Researcher: The target is large ribosomal subunit protein bL19 from Rickettsia rickettsii: MNIIDRFEQENISKRTANKKIPDFEAGDTVKVTVKIVDRSIEKDGKEKLTERFQAYEGVVIAKRNRGITSSFLVRKISHGEGVERRFMTYSPIVHSIDVVKYGVVRRAKLYYLRNRSGKSARIKERHIPIAKTKAAKA

The starting antibody Fv, numbered sequentially along each chain, is: VH: QVQLVQSGAEVKKPGASVKVSCKASGYTFRSGFMHWVRQAPGQGLEWMGYILLAFGFIKYNEKFKGKATMTSDTSASTAYMELSSLRSDDTAVYYCARTSSSSPFSMAYWGQGTTVTVSS VL: DIVMTQSPSTLSASVGDRVTITCKASQSIFDFLAWYQQKPGKAPKLLISDAKTLQSGVPSRFSGSGSGTEFTLTISSLQPDDFATYFCQQHFDFPLTFGQGTKLEIK

Modelled complex:
Amino acid sequence: MNIIDRFEQENISKRTANKKIPDFEAGDTVKVTVKIVDRSIEKDGKEKLTERFQAYEGVVIAKRNRGITSSFLVRKISHGEGVERRFMTYSPIVHSIDVVKYGVVRRAKLYYLRNRSGKSARIKERHIPIAKTKAAKA
Amino acid sequence: QVQLVQSGAEVKKPGASVKVSCKASGYTFRSGFMHWVRQAPGQGLEWMGYILLAFGFIKYNEKFKGKATMTSDTSASTAYMELSSLRSDDTAVYYCARTSSSSPFSMAYWGQGTTVTVSS
Amino acid sequence: DIVMTQSPSTLSASVGDRVTITCKASQSIFDFLAWYQQKPGKAPKLLISDAKTLQSGVPSRFSGSGSGTEFTLTISSLQPDDFATYFCQQHFDFPLTFGQGTKLEIK
Repeated sequence: MNIIDRFEQENISKRTANKKIPDFEAGDTVKVTVKIVDRSIEKDGKEKLTERFQAYEGVVIAKRNRGITSSFLVRKISHGEGVERRFMTYSPIVHSIDVVKYGVVRRAKLYYLRNRSGKSARIKERHIPIAKTKAAKA
Repeated sequence: QVQLVQSGAEVKKPGASVKVSCKASGYTFRSGFMHWVRQAPGQGLEWMGYILLAFGFIKYNEKFKGKATMTSDTSASTAYMELSSLRSDDTAVYYCARTSSSSPFSMAYWGQGTTVTVSS
Repeated sequence: DIVMTQSPSTLSASVGDRVTITCKASQSIFDFLAWYQQKPGKAPKLLISDAKTLQSGVPSRFSGSGSGTEFTLTISSLQPDDFATYFCQQHFDFPLTFGQGTKLEIK
């Protein structure tokens, strides 16, 4: 194991201990904010690191819970053929994960809990995606 | 317990099409991925694509895009794969396969396979 | 596409032997690797998922190891039922890809 690998593993362990991961599951829509680090060489020969953030939003179609190697697969919300991207949950490039919308199963569960408290459901019911309808009929 | 039963062997002429079915039994038909994998005679395994049953999301291996069409019928607990414009090099055994809950792309359950023979 | 390369292509062994089959990925796939056993005329059977996780009903003489780009399947004491073709498969990125197979033959 080289020095870079050891450093990365130590950072992952620290991020695992303190990283706030929302409660999400397959079927939910998430927004993943990814940290991108650009490397360039300045005129003086010194390395410059520039950070920027990019959002990736879509439906979680698979989730693997496996400690520091936990991962999830997101299919982008778009028409036509899907674009999928795997994220390692505890990777430093995953800056944040935000649940944008609960899936059908989770919304039904939340609706049930609200009805037990006597409140009317405020959770918008999820409509079947057009992509699902096309696949089922093709 | 998941069981996958595929339609029987088919013999076709070049230019024809064939529709292979994969009937699932068990609790989890709508939840999870149905994969299709082919195996030409004496050859290895090739992943053809998946259909994610709950959402109807489909992903094709680019190699089979335009050749294969995957569909499903949830009321019949059946997935389908249609192969069009058959050629002799489409001769293969075609498998449907499903994952376990703990590893979504490791194929824990397989159909018995459907042999498609394309000959003039 | 991630290329999975198995070695050897054919392996001759006797009952009781310890055998090792190697699978190399063209890029890191972490531990996203599965091993399958296939007998003639039968569908593949999943032996090991996620590089090392033995599937239910698979004999303990089977084990997997490795991460990153190099993986091994080991059979500690070969039994008559183990003569088959073995495939590795990566499930890290699409398209999912299999190794070309290793045929394990009786010596």

Modeller: All structures and binding changes here are computed by a model, not measured.

Researcher: The first trial pairs VH A54K with VL H91D. Is binding enhanced?

Modeller: Yes, predicted binding is enhanced, and this becomes the best design so far. VH Ala54 has no steady contact, while lysine just grazes target Ala26. VL Asp91 keeps histidine's backbone hydrogen bond to target Arg86, and VH Tyr50 gains a hydrogen bond to target Arg75. An acid may suit the arginine-rich surface facing VL, but neither replacement is tested alone.

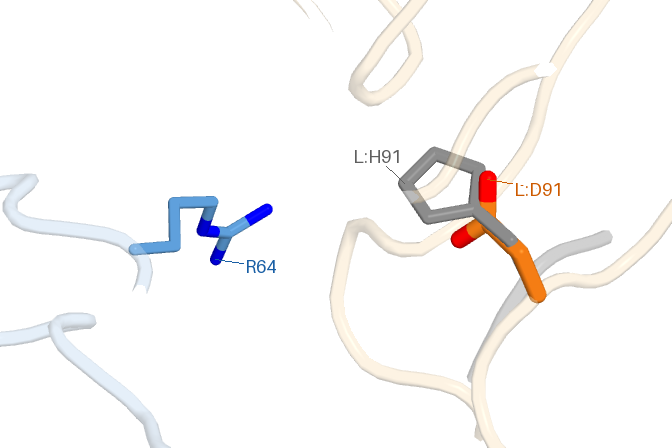
VL H91D is shown with target Arg64, with the old side chain gray, the new one orange and the target blue. These views use one predicted model apiece and draw its polar contacts as dashes; only those that persist from model to model count as bonds in the text.

Researcher: With VH K59H and F105Q plus VL F32D and D91E, does it retain less affinity?

Modeller: Yes, far less is predicted. Beforehand, VH Lys59 forms a salt bridge with target Glu84, VH Phe105 lies against target Ala62, Arg64, Leu73 and Arg86, and VL Phe32 covers target Arg64, Arg86 and Met88. The variant cannot be placed reliably, so blaming lost aromatic packing and charge pairing is an inference.

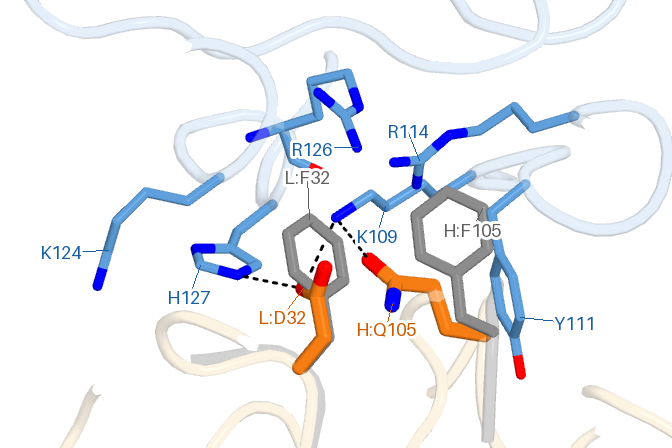
VH F105Q and VL F32D appear with target Lys109, Tyr111, Arg114, Lys124, Arg126 and His127, the old binder overlaid on the new pose.

Researcher: Is a variant with VH F33L and VL D31I, F32Q and D50S a stronger binder?

Modeller: No, it is predicted to be far weaker. VH Phe33 normally rests on target Ile61 and Ala62, while VL Asp31 and Asp50 each pair with target Arg64 and Arg66. The new pose is uncertain, but removing both acids, along with the rings of VH Phe33 and VL Phe32, plausibly spoils both charge matching and fit.

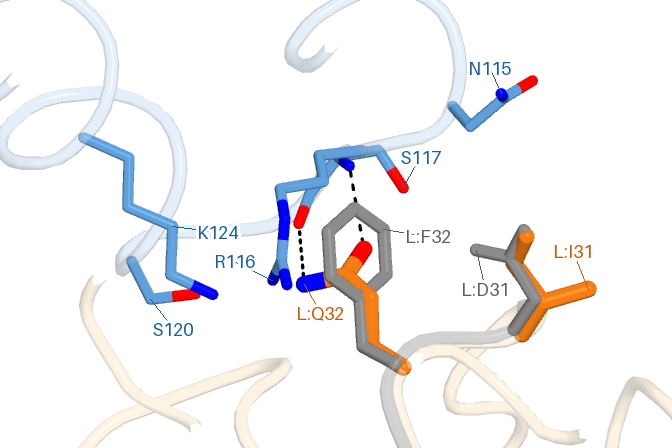
VL F32Q and D31I appear with target Asn115, Arg116, Ser117, Ser120 and Lys124, the old binder overlaid on the new pose.

Researcher: Consider VH F55Q with VL D50Q. Does that raise, lower or preserve binding?

Modeller: It lowers predicted binding sharply, leaving no trustworthy pose. Glutamine probably replaces neither the flat surface of VH Phe55 against target Ala26, Gly27 and Ile61 nor the charge VL Asp50 offers target Arg64 and Arg66.

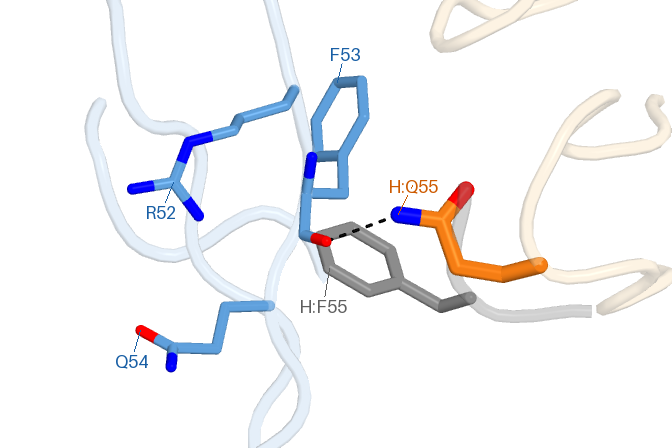
VH F55Q appears with target Arg52, Phe53 and Gln54, the old binder overlaid on the new pose.

Researcher: Rank VH K54R plus VL F92Y against the best design so far. Which binds more strongly?

Modeller: Neither; the predictions look equivalent, so the pair is set aside. VH Arg54 turns a glancing contact into a hydrogen bond to the backbone of target Ala26. VL Tyr92 keeps phenylalanine's packing and backbone bond with target Arg86. Elsewhere, VH Arg30 reaches target Lys137 despite their like charges, while VH Phe57 leaves target Val59, so gains and losses may cancel.

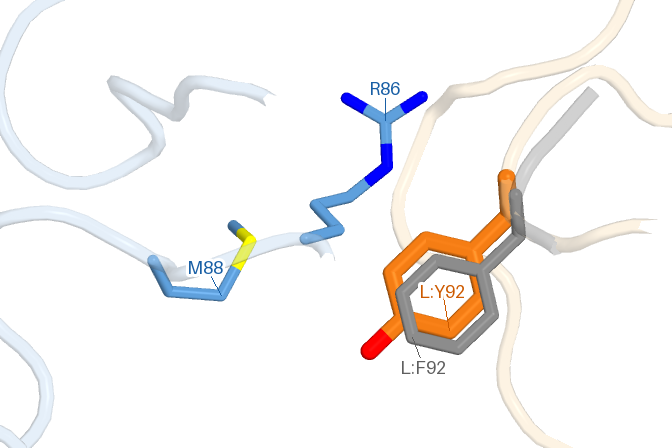
VL F92Y is shown with target Arg86 and Met88.

Researcher: Do VH K54A and F105L with VL D91Y and F94K reduce affinity?

Modeller: Yes, computed affinity falls steeply, and the binding geometry is unresolved. The set removes both earlier accepted replacements, shrinks VH Phe105, and puts a charge where VL Phe94 meets target Leu73 and Glu84. Making VL more positive near the target's arginines could hurt, but no single cause is isolated.

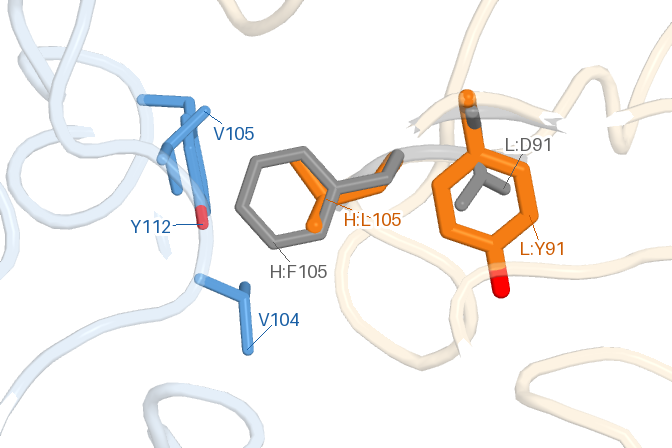
VH F105L and VL D91Y appear with target Val104, Val105 and Tyr112, the old binder overlaid on the new pose.

Researcher: Is binding enhanced by VH Y50W and F57Y?

Modeller: No, modelled binding is diminished. VH Trp50 sits against target Ile61 and Glu84 but lacks tyrosine's hydrogen bonds to target Arg75 and Glu84. VH Tyr57 keeps target Ile61 and Arg75 but loses Val59, and VH Ile58 loses its backbone bond to that arginine. Extra bulk seems a poor trade for this polar network.

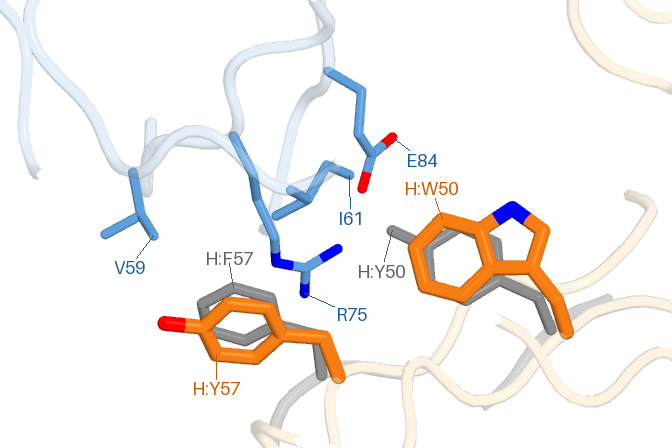
VH F57Y and Y50W are shown with target Val59, Ile61, Arg75 and Glu84.

Researcher: Does VH Y50W with VH F105W retain less affinity than the best design so far?

Modeller: Yes, it is expected to retain less. VH Trp105 keeps phenylalanine's contacts, adds target Phe72 and hydrogen-bonds to target Ser71. However, the VH Tyr50 hydrogen bonds vanish again, as do the salt bridges of VL Asp31. Y50W is a shared suspect in both trials, though never tested alone.

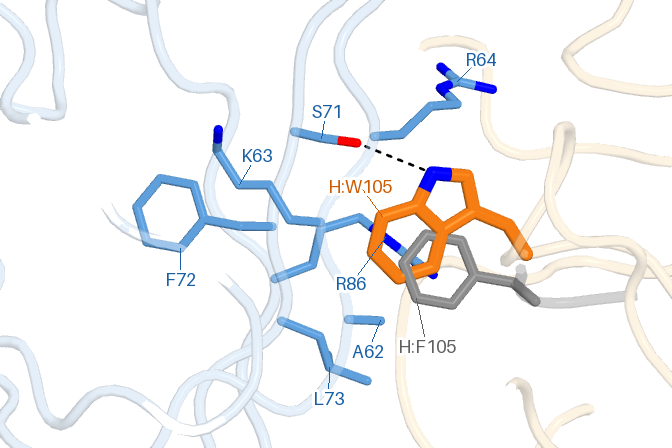
VH F105W is shown with target Ala62, Lys63, Arg64, Ser71, Phe72, Leu73 and Arg86.

Researcher: Do VH F33W, K54R and S103G with VL F92Y make a stronger binder?

Modeller: Yes, slightly stronger in the prediction, and all four carry forward. VH Arg54 again bonds to the backbone of target Ala26, and VL Tyr92 holds target Arg86. VH Trp33 keeps target Ile61 but loses Ala62, while VH position 103 makes no steady contact either way. The contacts do not readily explain the gain.

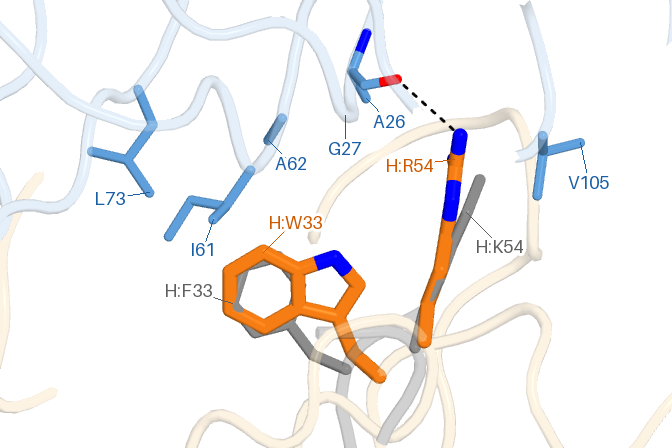
VH F33W and K54R are shown with target Ala26, Gly27, Ile61, Ala62, Leu73 and Val105.

Researcher: Consider VH F55W with VL F30V. Is binding raised, lowered or preserved?

Modeller: Predicted binding is preserved, and neither is adopted. VH Trp55 adds target Ala26 to phenylalanine's contacts with Gly27 and Ile61, but VH Arg54 loses its bond there. VL position 30 switches from target Met88 to Thr69. These look like even exchanges.

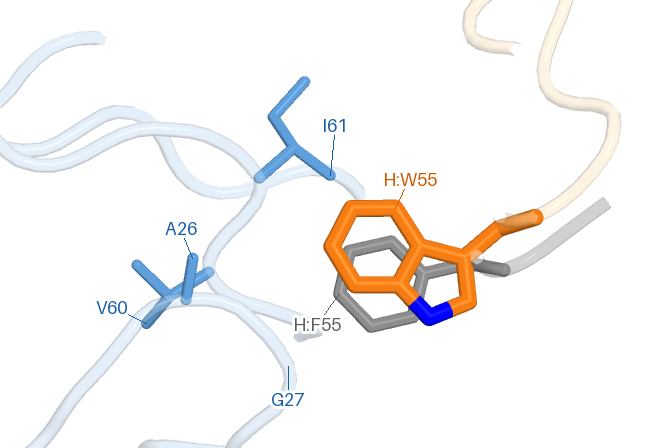
VH F55W is shown with target Ala26, Gly27, Val60 and Ile61.

Researcher: Which binds more strongly, VH S102D plus VL K52S or the best design so far?

Modeller: Neither; they are modelled as about equal, so the design stays unchanged. Neither original residue has a steady contact. VH Asp102 only brushes target Ala62 and Lys63, and VL Ser52 skims target Arg66, probably too lightly to matter.

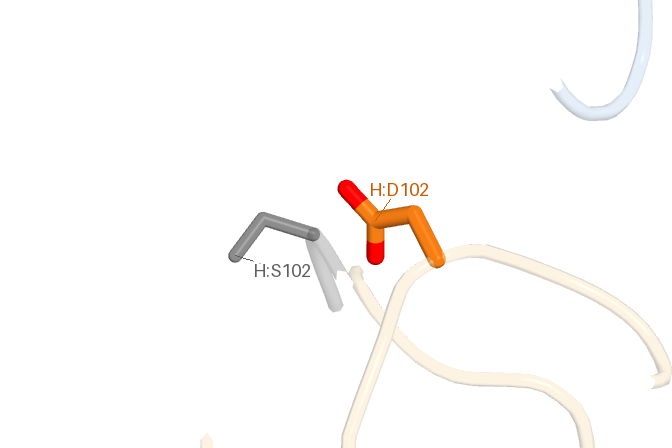
VH S102D is shown with no target residue close enough to draw.

Researcher: Do VH W33F and F105L reduce affinity?

Modeller: No, predicted affinity increases, and both are kept. VH Phe33 regains target Ala62 alongside Ile61. VH Leu105 gives up phenylalanine's packing on target Ala62 for light contact with Leu73 and Arg86. VH Ser102 gains a backbone-to-backbone hydrogen bond with target Lys63, so the smaller side chains may let that loop settle against the target strand. F105L also featured in a much weaker predicted binder, so its companions matter.

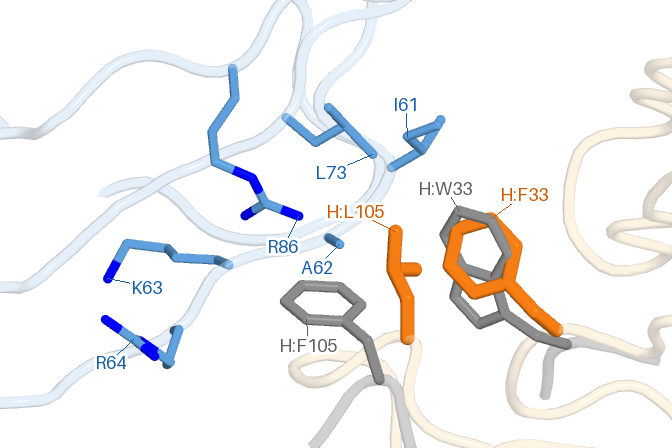
VH W33F and F105L are shown with target Ile61, Ala62, Lys63, Arg64, Leu73 and Arg86.

Researcher: Is binding enhanced by VH T28N, F33W and S102D with VL L96F?

Modeller: No, computed binding is slightly diminished. VH Trp33 bonds to the backbone of target Ile61 and trades Ala62 for Leu73. VH Asp102 keeps the bond with target Lys63 and adds Ala26. VH position 28 and VL position 96 still lack steady contacts. VH Ile58 loses its backbone bond to target Arg75, which may outweigh the additions.

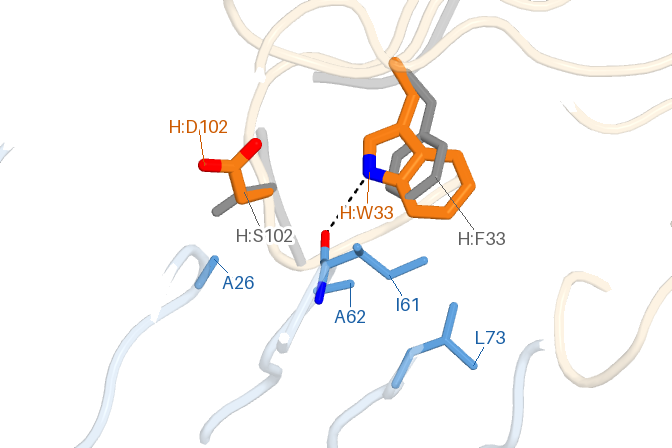
VH S102D and F33W are shown with target Ala26, Ile61, Ala62 and Leu73.

Researcher: Does a variant with VL F32H and D93Y retain less affinity?

Modeller: Yes, it is predicted to retain less. VL His32 still lies against target Arg64 and Arg86 and adds hydrogen bonds to Arg64 and Ser71, but loses Met88. VL position 93 makes no steady contact before or after. Salt bridges from VL Asp50 to target Arg66 and VH Lys65 to target Glu81 disappear. Reduced hydrophobic cover and negative charge could both contribute.

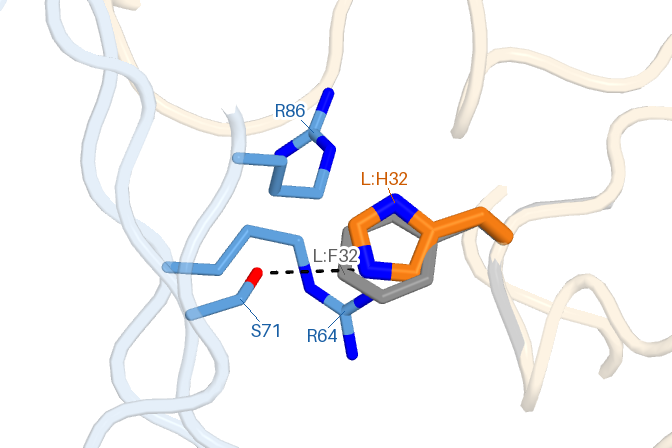
VL F32H appears with target Arg64, Ser71 and Arg86, the old binder overlaid on the new pose.

Researcher: Which design is best overall?

Modeller: The one from trial 12, carrying VH A54R, S103G and F105L with VL H91D and F92Y. It is predicted to bind far better than the start, with moderate confidence in its interface: VH: QVQLVQSGAEVKKPGASVKVSCKASGYTFRSGFMHWVRQAPGQGLEWMGYILLRFGFIKYNEKFKGKATMTSDTSASTAYMELSSLRSDDTAVYYCARTSSSGPLSMAYWGQGTTVTVSS VL: DIVMTQSPSTLSASVGDRVTITCKASQSIFDFLAWYQQKPGKAPKLLISDAKTLQSGVPSRFSGSGSGTEFTLTISSLQPDDFATYFCQQDYDFPLTFGQGTKLEIK

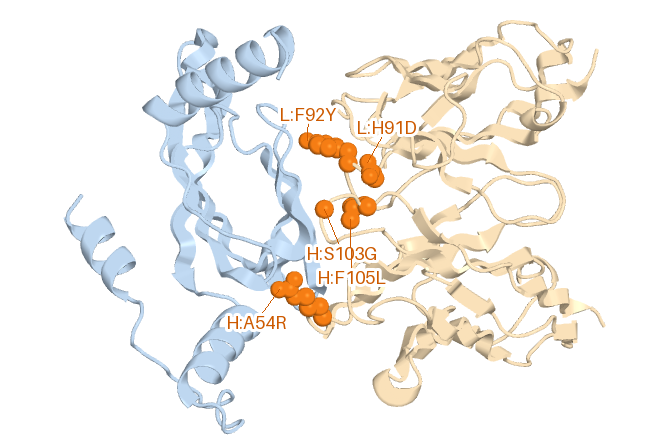
The final complex shows the target in pale blue and the binder in pale orange, with side chains that differ from the start as orange spheres.

Researcher: What does this target want from a binder?

Modeller: The predictions favor hydrophobic packing flanked by matched charges, although grouped replacements leave individual roles inferred. VH Phe33, Leu52, Phe55 and Phe57 cover the patch around target Ile61. VL Asp31 and Asp50 supply acids for target Arg64 and Arg66, while VL Asp91 and aromatics at VL 32 and 92 engage target Arg86. VL Phe94 covers target Leu73 and Glu84, VH Tyr50 hydrogen-bonds to target Arg75 and Glu84, and VH Lys59 pairs with that glutamate. VH Arg54 and Ser102 bond to the target's backbone.

They also favor phenylalanine at VH 33 together with leucine at VH 105. They disfavor stripping the VL acids, swapping contacting phenylalanines for polar residues, and tryptophan at VH 50. Added contacts tend not to improve predicted binding when existing hydrogen bonds or salt bridges are lost.